An arginine juts from a loop of the target, the DUF6538 domain-containing protein of Acetobacter pomorum, in a site that also takes in strands and helices. The binder facing it is a nanobody of 124 residues. All structures and binding outcomes here are computed, with no measured affinities behind them.

Target sequence: MGTDMLRLLGSHYHFRRTIPHVLLPLLGRTEISLSLQTNSKRVARERAAGLYARTEEFFSKAKVMYEDASPEDLRKLIALYQDIIRDTHRMIAIEDERVKAERTYEQAHGSTSTRCRA

Starting nanobody: QVQLQESGGGLVQAGGSLRLSCATSTHISDFATMAWFRQAPGKEREFVAVLNWDDGSTDYANSVKNRFTISRDNAKNTVYLQMNSLKPEDTAVYYCAAAHVGLPRDYLEFIENWGQGTQVTVSS

Modelled complex:
């Protein structure tokens, strides 16, 4: 089940996750789908693991917010989901810059670097 | 980082047709709600059409019902608005809009992803 969260769409992997049935009327879709902006399955798995934890917290909040849904509750839900998207895109951008810096260091020093400590 | 871009607007005679396109910067399946709105000079932006991604259901403003059709092409990553039997009162800037969650029609004002708009002018 560990890789069931990935779907390749075009050139990029997407995070996919079934939305809890109780939330379907509030979210109006059956699953989350979000680009992981990578063609590397290894990188996609790492990003998906982080998204799994964040979507668990999102589902927990959504369930509490939507027992008696209101227009304000829908606005809050949309904002929370948009925050996850923005944070994911920001973290991807930071990681991409870090990977570029590591490759530049490896070319200059001729070594493959892993974390120096456990 | 989602960007929506409309195209296909222009000048057309009453009774004519136009097809608007909306391209997205991400895969279109990431959205649950896709919609078209329009704004005429001096008026508030108004709902035109909506498509729900998961079940394919659609809804329309009464003023455009049976004349306009919202559709999508997954391979082209594009949403369309086919506008037939155009009237001068359809003259407006048309906006594409999208949300990652499914929104009931009464809550479409909460959509946070909007295009820049494309002008449609219908002459009599």
């Amino acid at each position: 089940m560990g890789t069931d969260m990935l779907r390749l769409l075009g050139s990029h992997y997407h995070f996919r996750r079934t939305i809890p049935h109780v939330l379907l009327p509030l979210l109006g879709r059956t699953e989350i789908s979000l680009s992981l902006q990578t063609n590397s399955k290894r990188v996609a798995r790492e990003r998906a693991a982080g998204l799994y934890a964040r979507t668990e917290e999102f589902f927990s909040k959504a369930k509490v917010m939507y027992e008696d849904a209101s227009p304000e509750d829908l606005r809050k839900l949309i904002a929370l989901y948009q925050d996850i998207i923005r944070d994911t895109h920001r973290m991807i951008a930071i990681e991409d810059e870090r990977v570029k810096a590591e490759r530049t260091y490896e070319q200059a020093h001729g070594s493959t670097s892993t974390r120096c400590r456990a | 980082q989602v960007q929506l871009q409309e195209s296909g607007g222009g000048l057309v005679q009453a009774g004519g047709s136009l097809r608007l396109s909306c391209a997205t910067s991400t895969h279109i399946s990431d959205f649950a709600t896709m919609a078209w709105f329009r704004q005429a000079p001096g008026k508030e932006r108004e709902f035109v059409a909506v498509l729900n991604w998961d079940d394919g259901s659609t809804d329309y403003a009464n003023s455009v019902k049976n004349r306009f059709t919202i559709s999508r092409d997954n391979a082209k990553n594009t949403v369309y608005l086919q506008m037939n039997s155009l009237k001068p009162e359809d003259t407006a800037v048309y906006y594409c809009a999208a949300a990652h969650v499914g929104l009931p029609r009464d809550y479409l004002e909460f959509i946070e992803n909007w295009g820049q708009g494309t002008q449609v002018t219908v002459s009599s």

Numbering runs sequentially along each chain and follows no antibody scheme. The arginine is target R29. In the starting model, all three of the binder's recognition loops reach it, while CDR1 also meets the target's strands and CDR3 lies against its helices. Each variant makes one or more swaps in the working design, the best binder so far. Residues belong to the binder unless marked as the target's.

Q: If we swap F to D at position 31 and F to H at position 110, do we lose affinity?

A: Yes, predicted affinity falls sharply. F31 in CDR1 only grazes target R29, while F110 in CDR3 rests against target R75 and I78. The variant has no reliable binding pose. Both swaps trade a hydrophobic ring for something more polar, and their effects cannot be separated here.

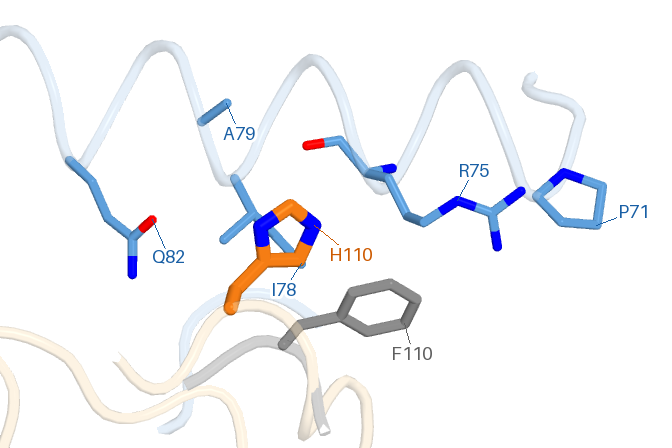
F to H at position 110 near target R75, I78 and Q82, with the old side chain gray, the new one orange and target residues blue. These views use one predicted model apiece and draw its polar contacts as dashes; some don't hold up in repeat predictions, and the text doesn't count them.

Q: Does H to R at position 100 weaken the interaction between binder and target?

A: Yes, the modelled interaction is far weaker. H100 in CDR3 lies against target I85 and hydrogen-bonds through its backbone to target R29. With arginine, no convincing complex forms. A long, positive side chain may be unwelcome so near the target's own arginine.

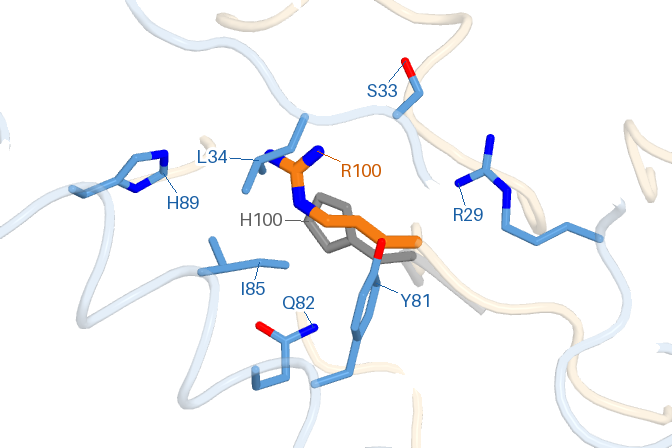
H to R at position 100, overlaid on the working design's pose, with target R29, Y81 and I85.

Q: What consequence does A to W at position 32 have for binding?

A: Predicted binding becomes much weaker. The methyl group of A32 in CDR1 sits against target R29, and the tryptophan variant cannot be placed with confidence. There is probably too little room for its double ring.

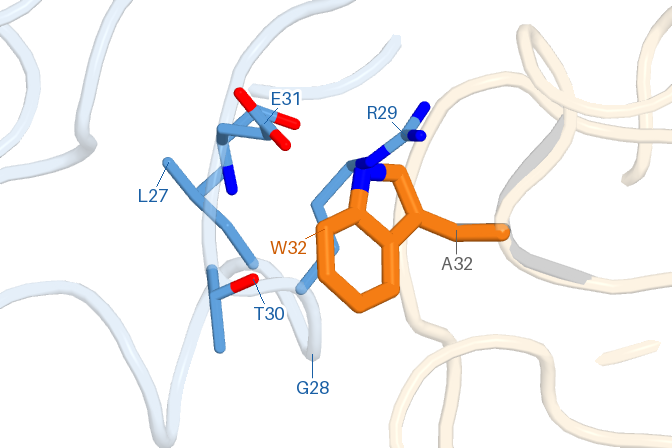
A to W at position 32, overlaid on the working design's pose, with target residues L27 through E31.

Q: If we swap H to I at position 100, do we lose affinity?

A: Yes, computed affinity drops steeply, and no dependable pose remains. Isoleucine might seem a good partner for target I85, but hydrophobicity is apparently not enough. As arginine also fares badly, the position may need histidine's flat, compact, polar ring.

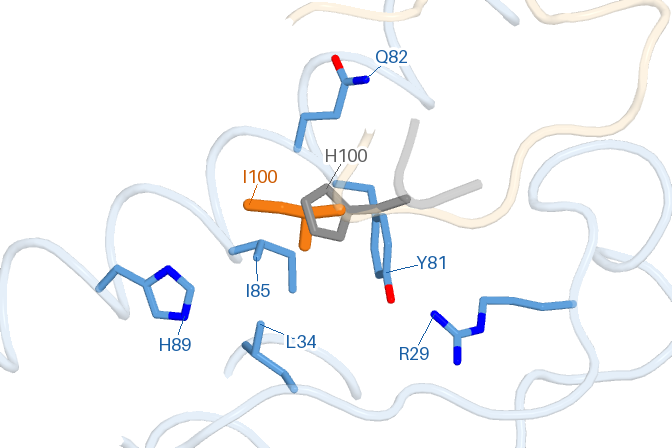
H to I at position 100, with target R29, Y81 and I85.

Q: Do A to G at position 32 and W to T at position 53 weaken the interaction?

A: No, the predicted interaction tightens greatly, and this variant becomes the working design. G32 only brushes target R29, where alanine pressed against it. In CDR2, W53 skimmed the same arginine, and T53 makes no lasting contact. Meanwhile D30 gains a hydrogen bond to the backbone of target L34. Less bulk around the arginine may let CDR1 settle against the strand, though neither swap can claim the credit alone.

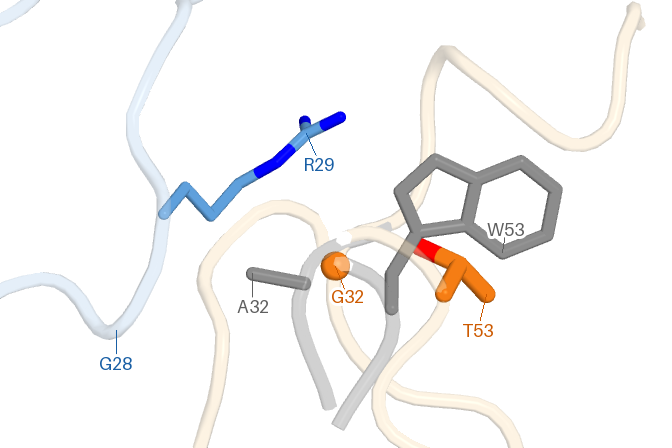
A to G at position 32 and W to T at position 53, with target G28 and R29.

Q: What does D to Y at position 54 do to binding?

A: Binding is predicted to weaken. D54 in CDR2 forms a salt bridge with target R29 and hydrogen-bonds to the backbone and side chain of target T30. Tyrosine touches both residues but makes none of these bonds. New CDR3 contacts with target R75, I78 and Q82 apparently fail to make up for the lost polar pairing.

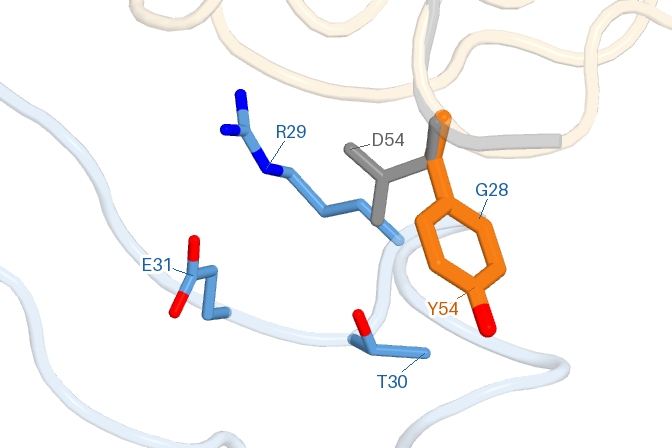
D to Y at position 54, with target R29 and T30.

Q: If we swap F to E at position 31, do we lose affinity?

A: Yes, expected affinity falls a long way, and the binder has no trustworthy pose. The faint contact between F31 and target R29 does not explain so large a loss. Perhaps a hydrophobic residue here supports the shape of CDR1, which would also fit the earlier variant containing D31.

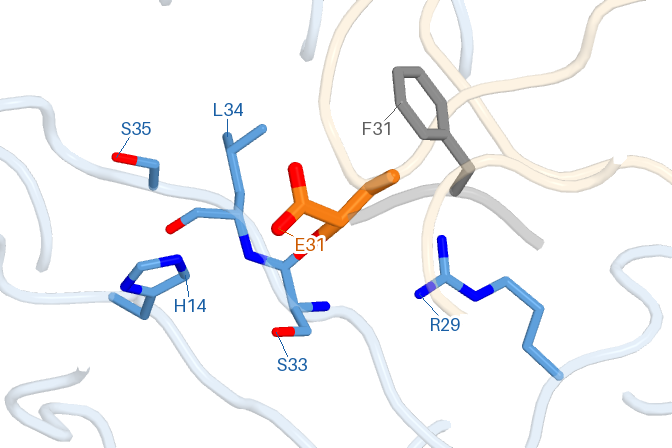
F to E at position 31, with target H14, R29 and S33.

Q: Do S to Q at position 29 and D to N at position 30 weaken the interaction?

A: Yes, they weaken it severely in the model. In the working design, both CDR1 residues bond to target R29 through their backbones, and D30 also hydrogen-bonds to target H14, S33 and the backbone of target L34 and S35. In the variant the binder shifts: Q29 has no stable partner, N30 moves to target H89, and H27 leaves target L9 and H14. A neutral amide may be a poor substitute for the carboxylate, although the glutamine could contribute too.

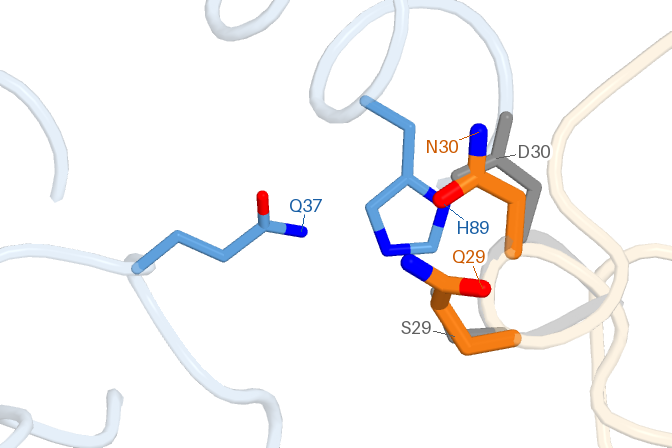
S to Q at position 29 and D to N at position 30, with the binders overlaid beside target Q37 and H89.

Q: What consequence do F to L at position 31 and E to D at position 109 have for binding?

A: Essentially none is predicted, so the working design stays. L31 grazes target R29 as phenylalanine does, and D109 in CDR3 keeps the salt bridge to target R75. Both swaps preserve chemical character, one hydrophobic and one acidic, which probably explains the tolerance.

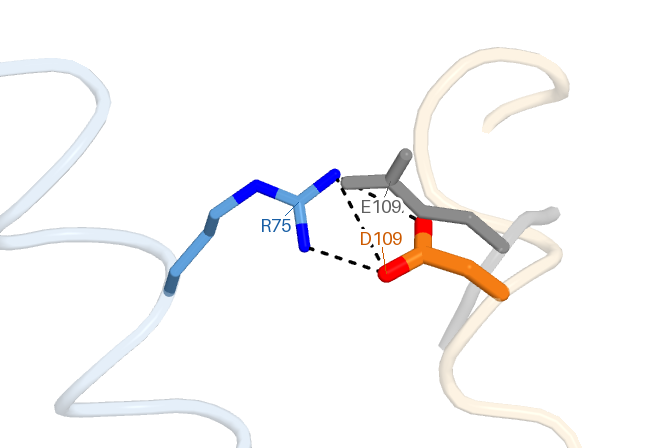
E to D at position 109, with target R75.

Q: If we swap N to H at position 52, do we lose affinity?

A: Yes, the predicted loss is large. N52 in CDR2 hydrogen-bonds to the backbone of target G28, whereas the histidine variant finds no clear binding position. The larger ring may not fit so close to the target's loop.

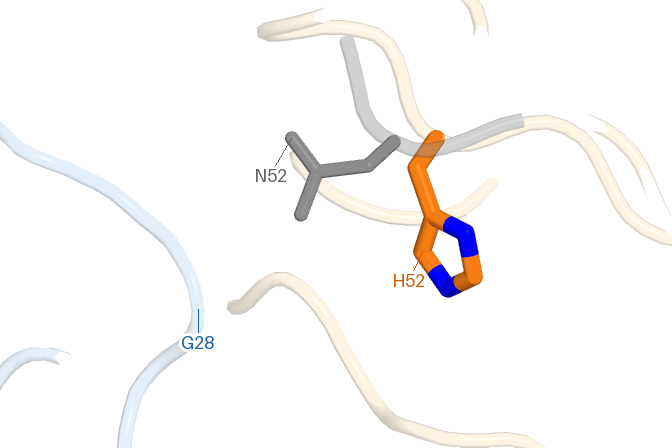
N to H at position 52, with target G28.

Q: Does L to P at position 103 weaken the interaction?

A: No, the modelled interaction tightens, and P103 joins the working design. Leucine's contact with target I78 disappears, as do the H27 contact with target H14 and the bonds from N52 and D54 to the target loop's backbone. In exchange, the F31 backbone bonds to target R29, and both E112 and the F110 backbone bond to target Q82. Proline has no steady partner itself, so it may help by restricting CDR3 to a favorable shape.

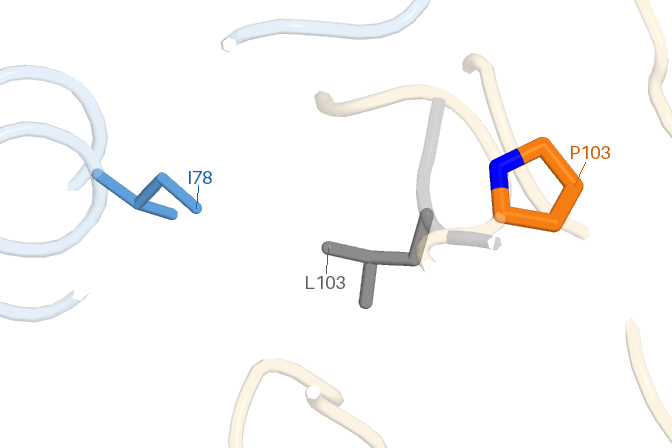
L to P at position 103, with target I78.

Q: How does F to Y at position 31 affect binding?

A: Computed binding is about the same, and F31 is retained. Y31 loses the backbone hydrogen bond to target R29 and touches it only lightly. Like leucine, tyrosine may supply the nonpolar bulk that the acidic replacements lack.

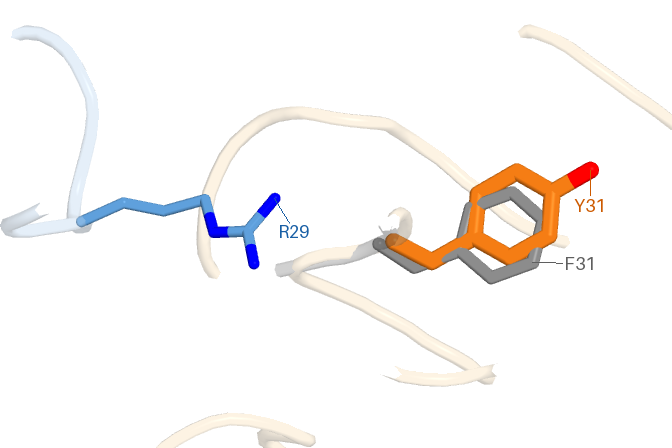
F to Y at position 31, with target R29.

Q: If we swap G to S at position 32 and A to G at position 99, do we lose affinity?

A: Yes, predicted affinity falls heavily, leaving no credible pose. G32 scarcely meets target R29, and A99 in CDR3 has no regular target contact, so direct contacts explain little. Serine could crowd the target's loop, or glycine could loosen CDR3.

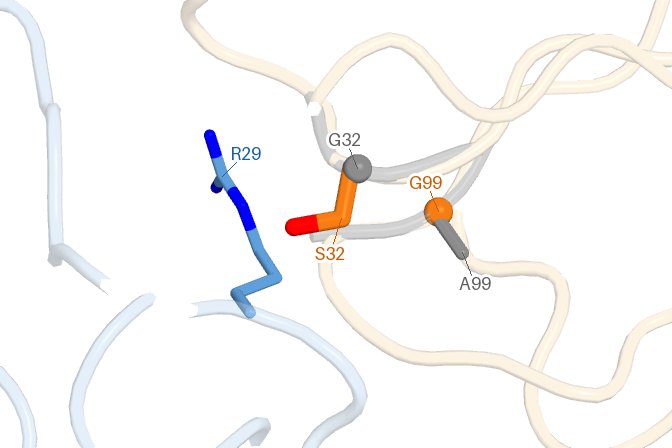
G to S at position 32 and A to G at position 99, overlaid on the working design's pose, with target R29.

Q: Do D to Y at position 30 and G to F at position 102 weaken the interaction?

A: Yes, it is predicted to be far weaker. Y30 keeps the backbone bond to target R29 and leans on target L34, I85 and H89, but aspartate's hydrogen bonds to the strands are gone. F102 in CDR3 preserves glycine's main-chain bond with target L27 and adds contact with target G28. The lost polar network is a plausible cause, though neither swap is isolated.

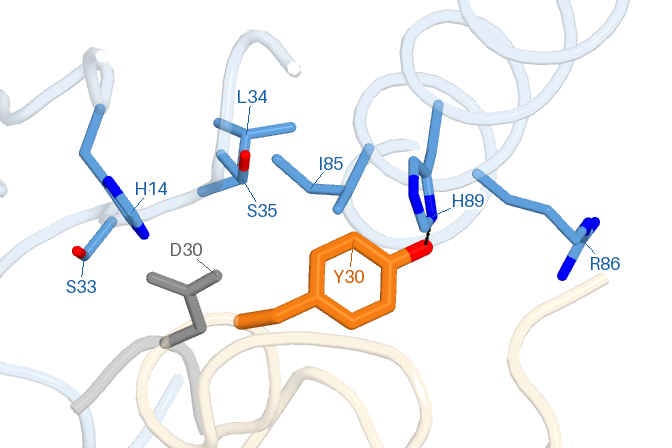
D to Y at position 30, with target H14, S33, L34, I85 and H89.

Q: What consequence does G to S at position 32 have by itself?

A: Modelled binding becomes much weaker. Serine adds a hydrogen bond to the backbone of target L27, and CDR2 gains bonds to target G28 and T30. However, target R29 loses its salt bridge with D54 and its bond to the H100 backbone, while D30 loses its bond to target L34. Even this small side chain seems to disturb how the arginine is held, and it would suffice to explain the loss when paired with G99.

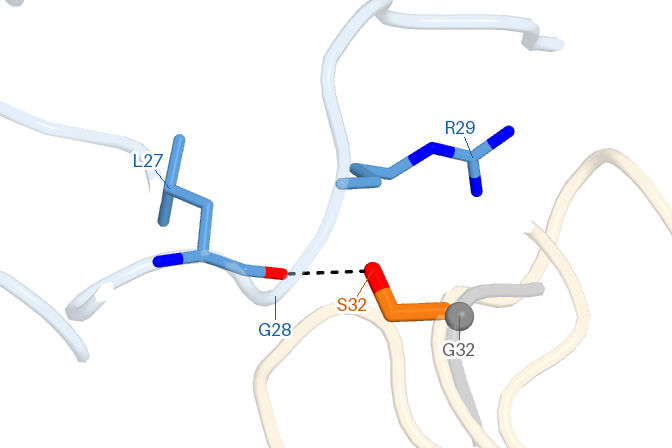
G to S at position 32, with target L27, G28 and R29.

Q: If we swap F to I at position 110, do we lose affinity?

A: Yes, expected affinity falls. I110 keeps the backbone bond to target Q82 but no longer rests against target R75 and I78, and F31 loses its bond to target R29. The broad aromatic ring probably covers this helical surface in a way that a shorter, branched side chain cannot.

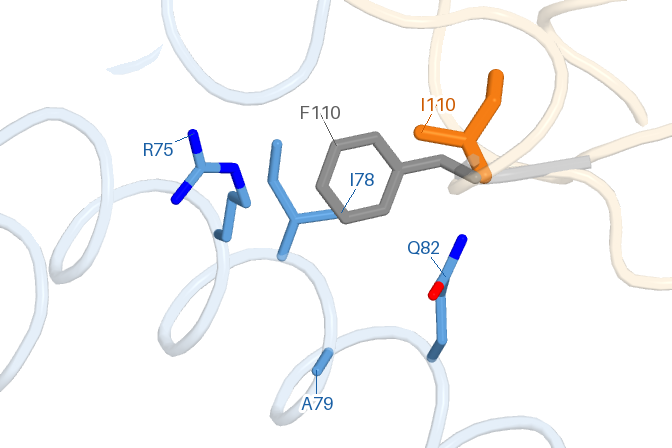
F to I at position 110, with target R75, I78 and Q82.

Q: Do D to L at position 30 and F to Y at position 31 weaken the interaction?

A: Yes, the computed interaction weakens drastically, with no well-defined complex. Since Y31 alone is tolerated, leucine is the likely cause. It resembles aspartate in shape, but its side chain cannot hydrogen-bond to target H14, S33 or the strand backbone.

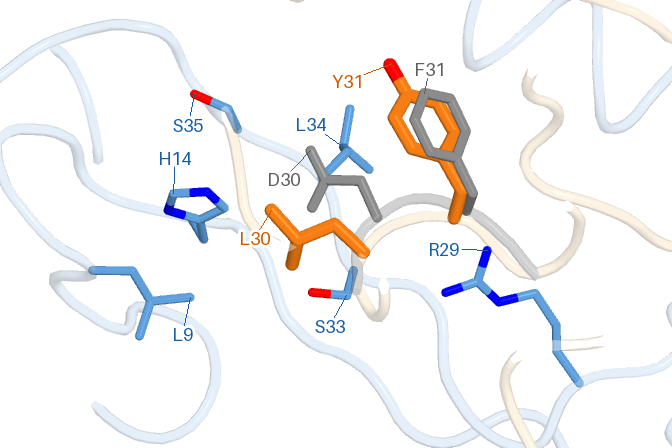
D to L at position 30 and F to Y at position 31, with target H14, R29, S33 and S35.

Q: What do D to S at position 30 and Y to D at position 107 do to binding?

A: Predicted binding becomes far weaker, and the pose is uncertain. Serine is polar, but may be too short to reproduce aspartate's bonds to the strands. Y107 in CDR3 has no persistent target contact in the working design, yet a charge there could alter the loop, so either swap may be responsible.

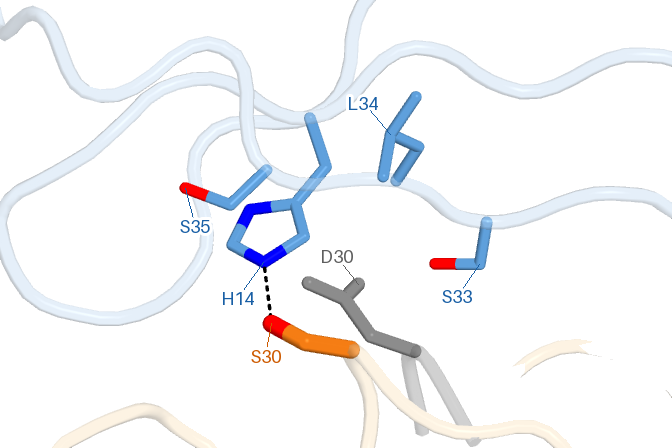
D to S at position 30, with target H14, S33, L34 and S35.

The best design overall carries A to G at position 32, W to T at position 53 and L to P at position 103. It is predicted to bind far better than the starting nanobody, with a confidently modelled interface.

Final sequence: QVQLQESGGGLVQAGGSLRLSCATSTHISDFGTMAWFRQAPGKEREFVAVLNTDDGSTDYANSVKNRFTISRDNAKNTVYLQMNSLKPEDTAVYYCAAAHVGPPRDYLEFIENWGQGTQVTVSS

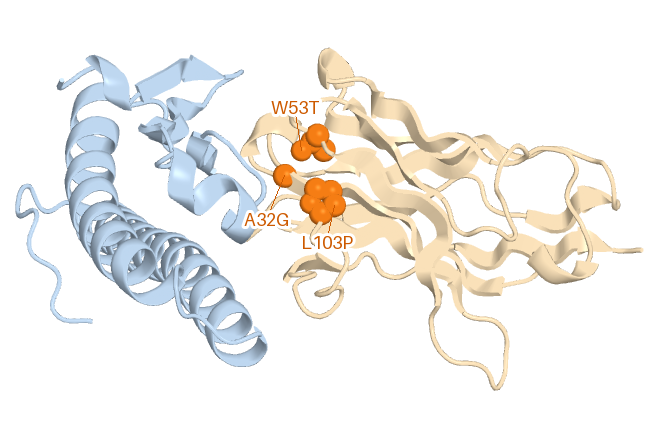
The whole final complex, with the target pale blue, the binder pale orange and the side chains that differ from the start as orange spheres.

The predictions favor a binder that surrounds target R29 without crowding it. The backbones of S29, D30, F31 and H100 hydrogen-bond to that arginine, and D54 supplies the opposite charge. Nearby, they favor glycine at position 32, introduced together with threonine at 53, over serine or tryptophan. Asparagine is preferred to histidine at 52, and histidine to arginine or isoleucine at 100.

Along the target's strands, the models favor aspartate at position 30 for its bonds to target H14, S33, L34 and S35. Every variant replacing it fares far worse, although each carries a second swap. Position 31 accepts phenylalanine, leucine or tyrosine.

Against the helices, they favor an aromatic F110 over target R75 and I78, an acid at 109 for target R75, and proline at 103, probably for loop shape. V101 and G102 hold target L27, and E112 bonds to target Q82. The changes to avoid, on these predictions, are an acid at position 31, extra bulk at 32 or 52, and giving up the carboxylate at 30 or 54.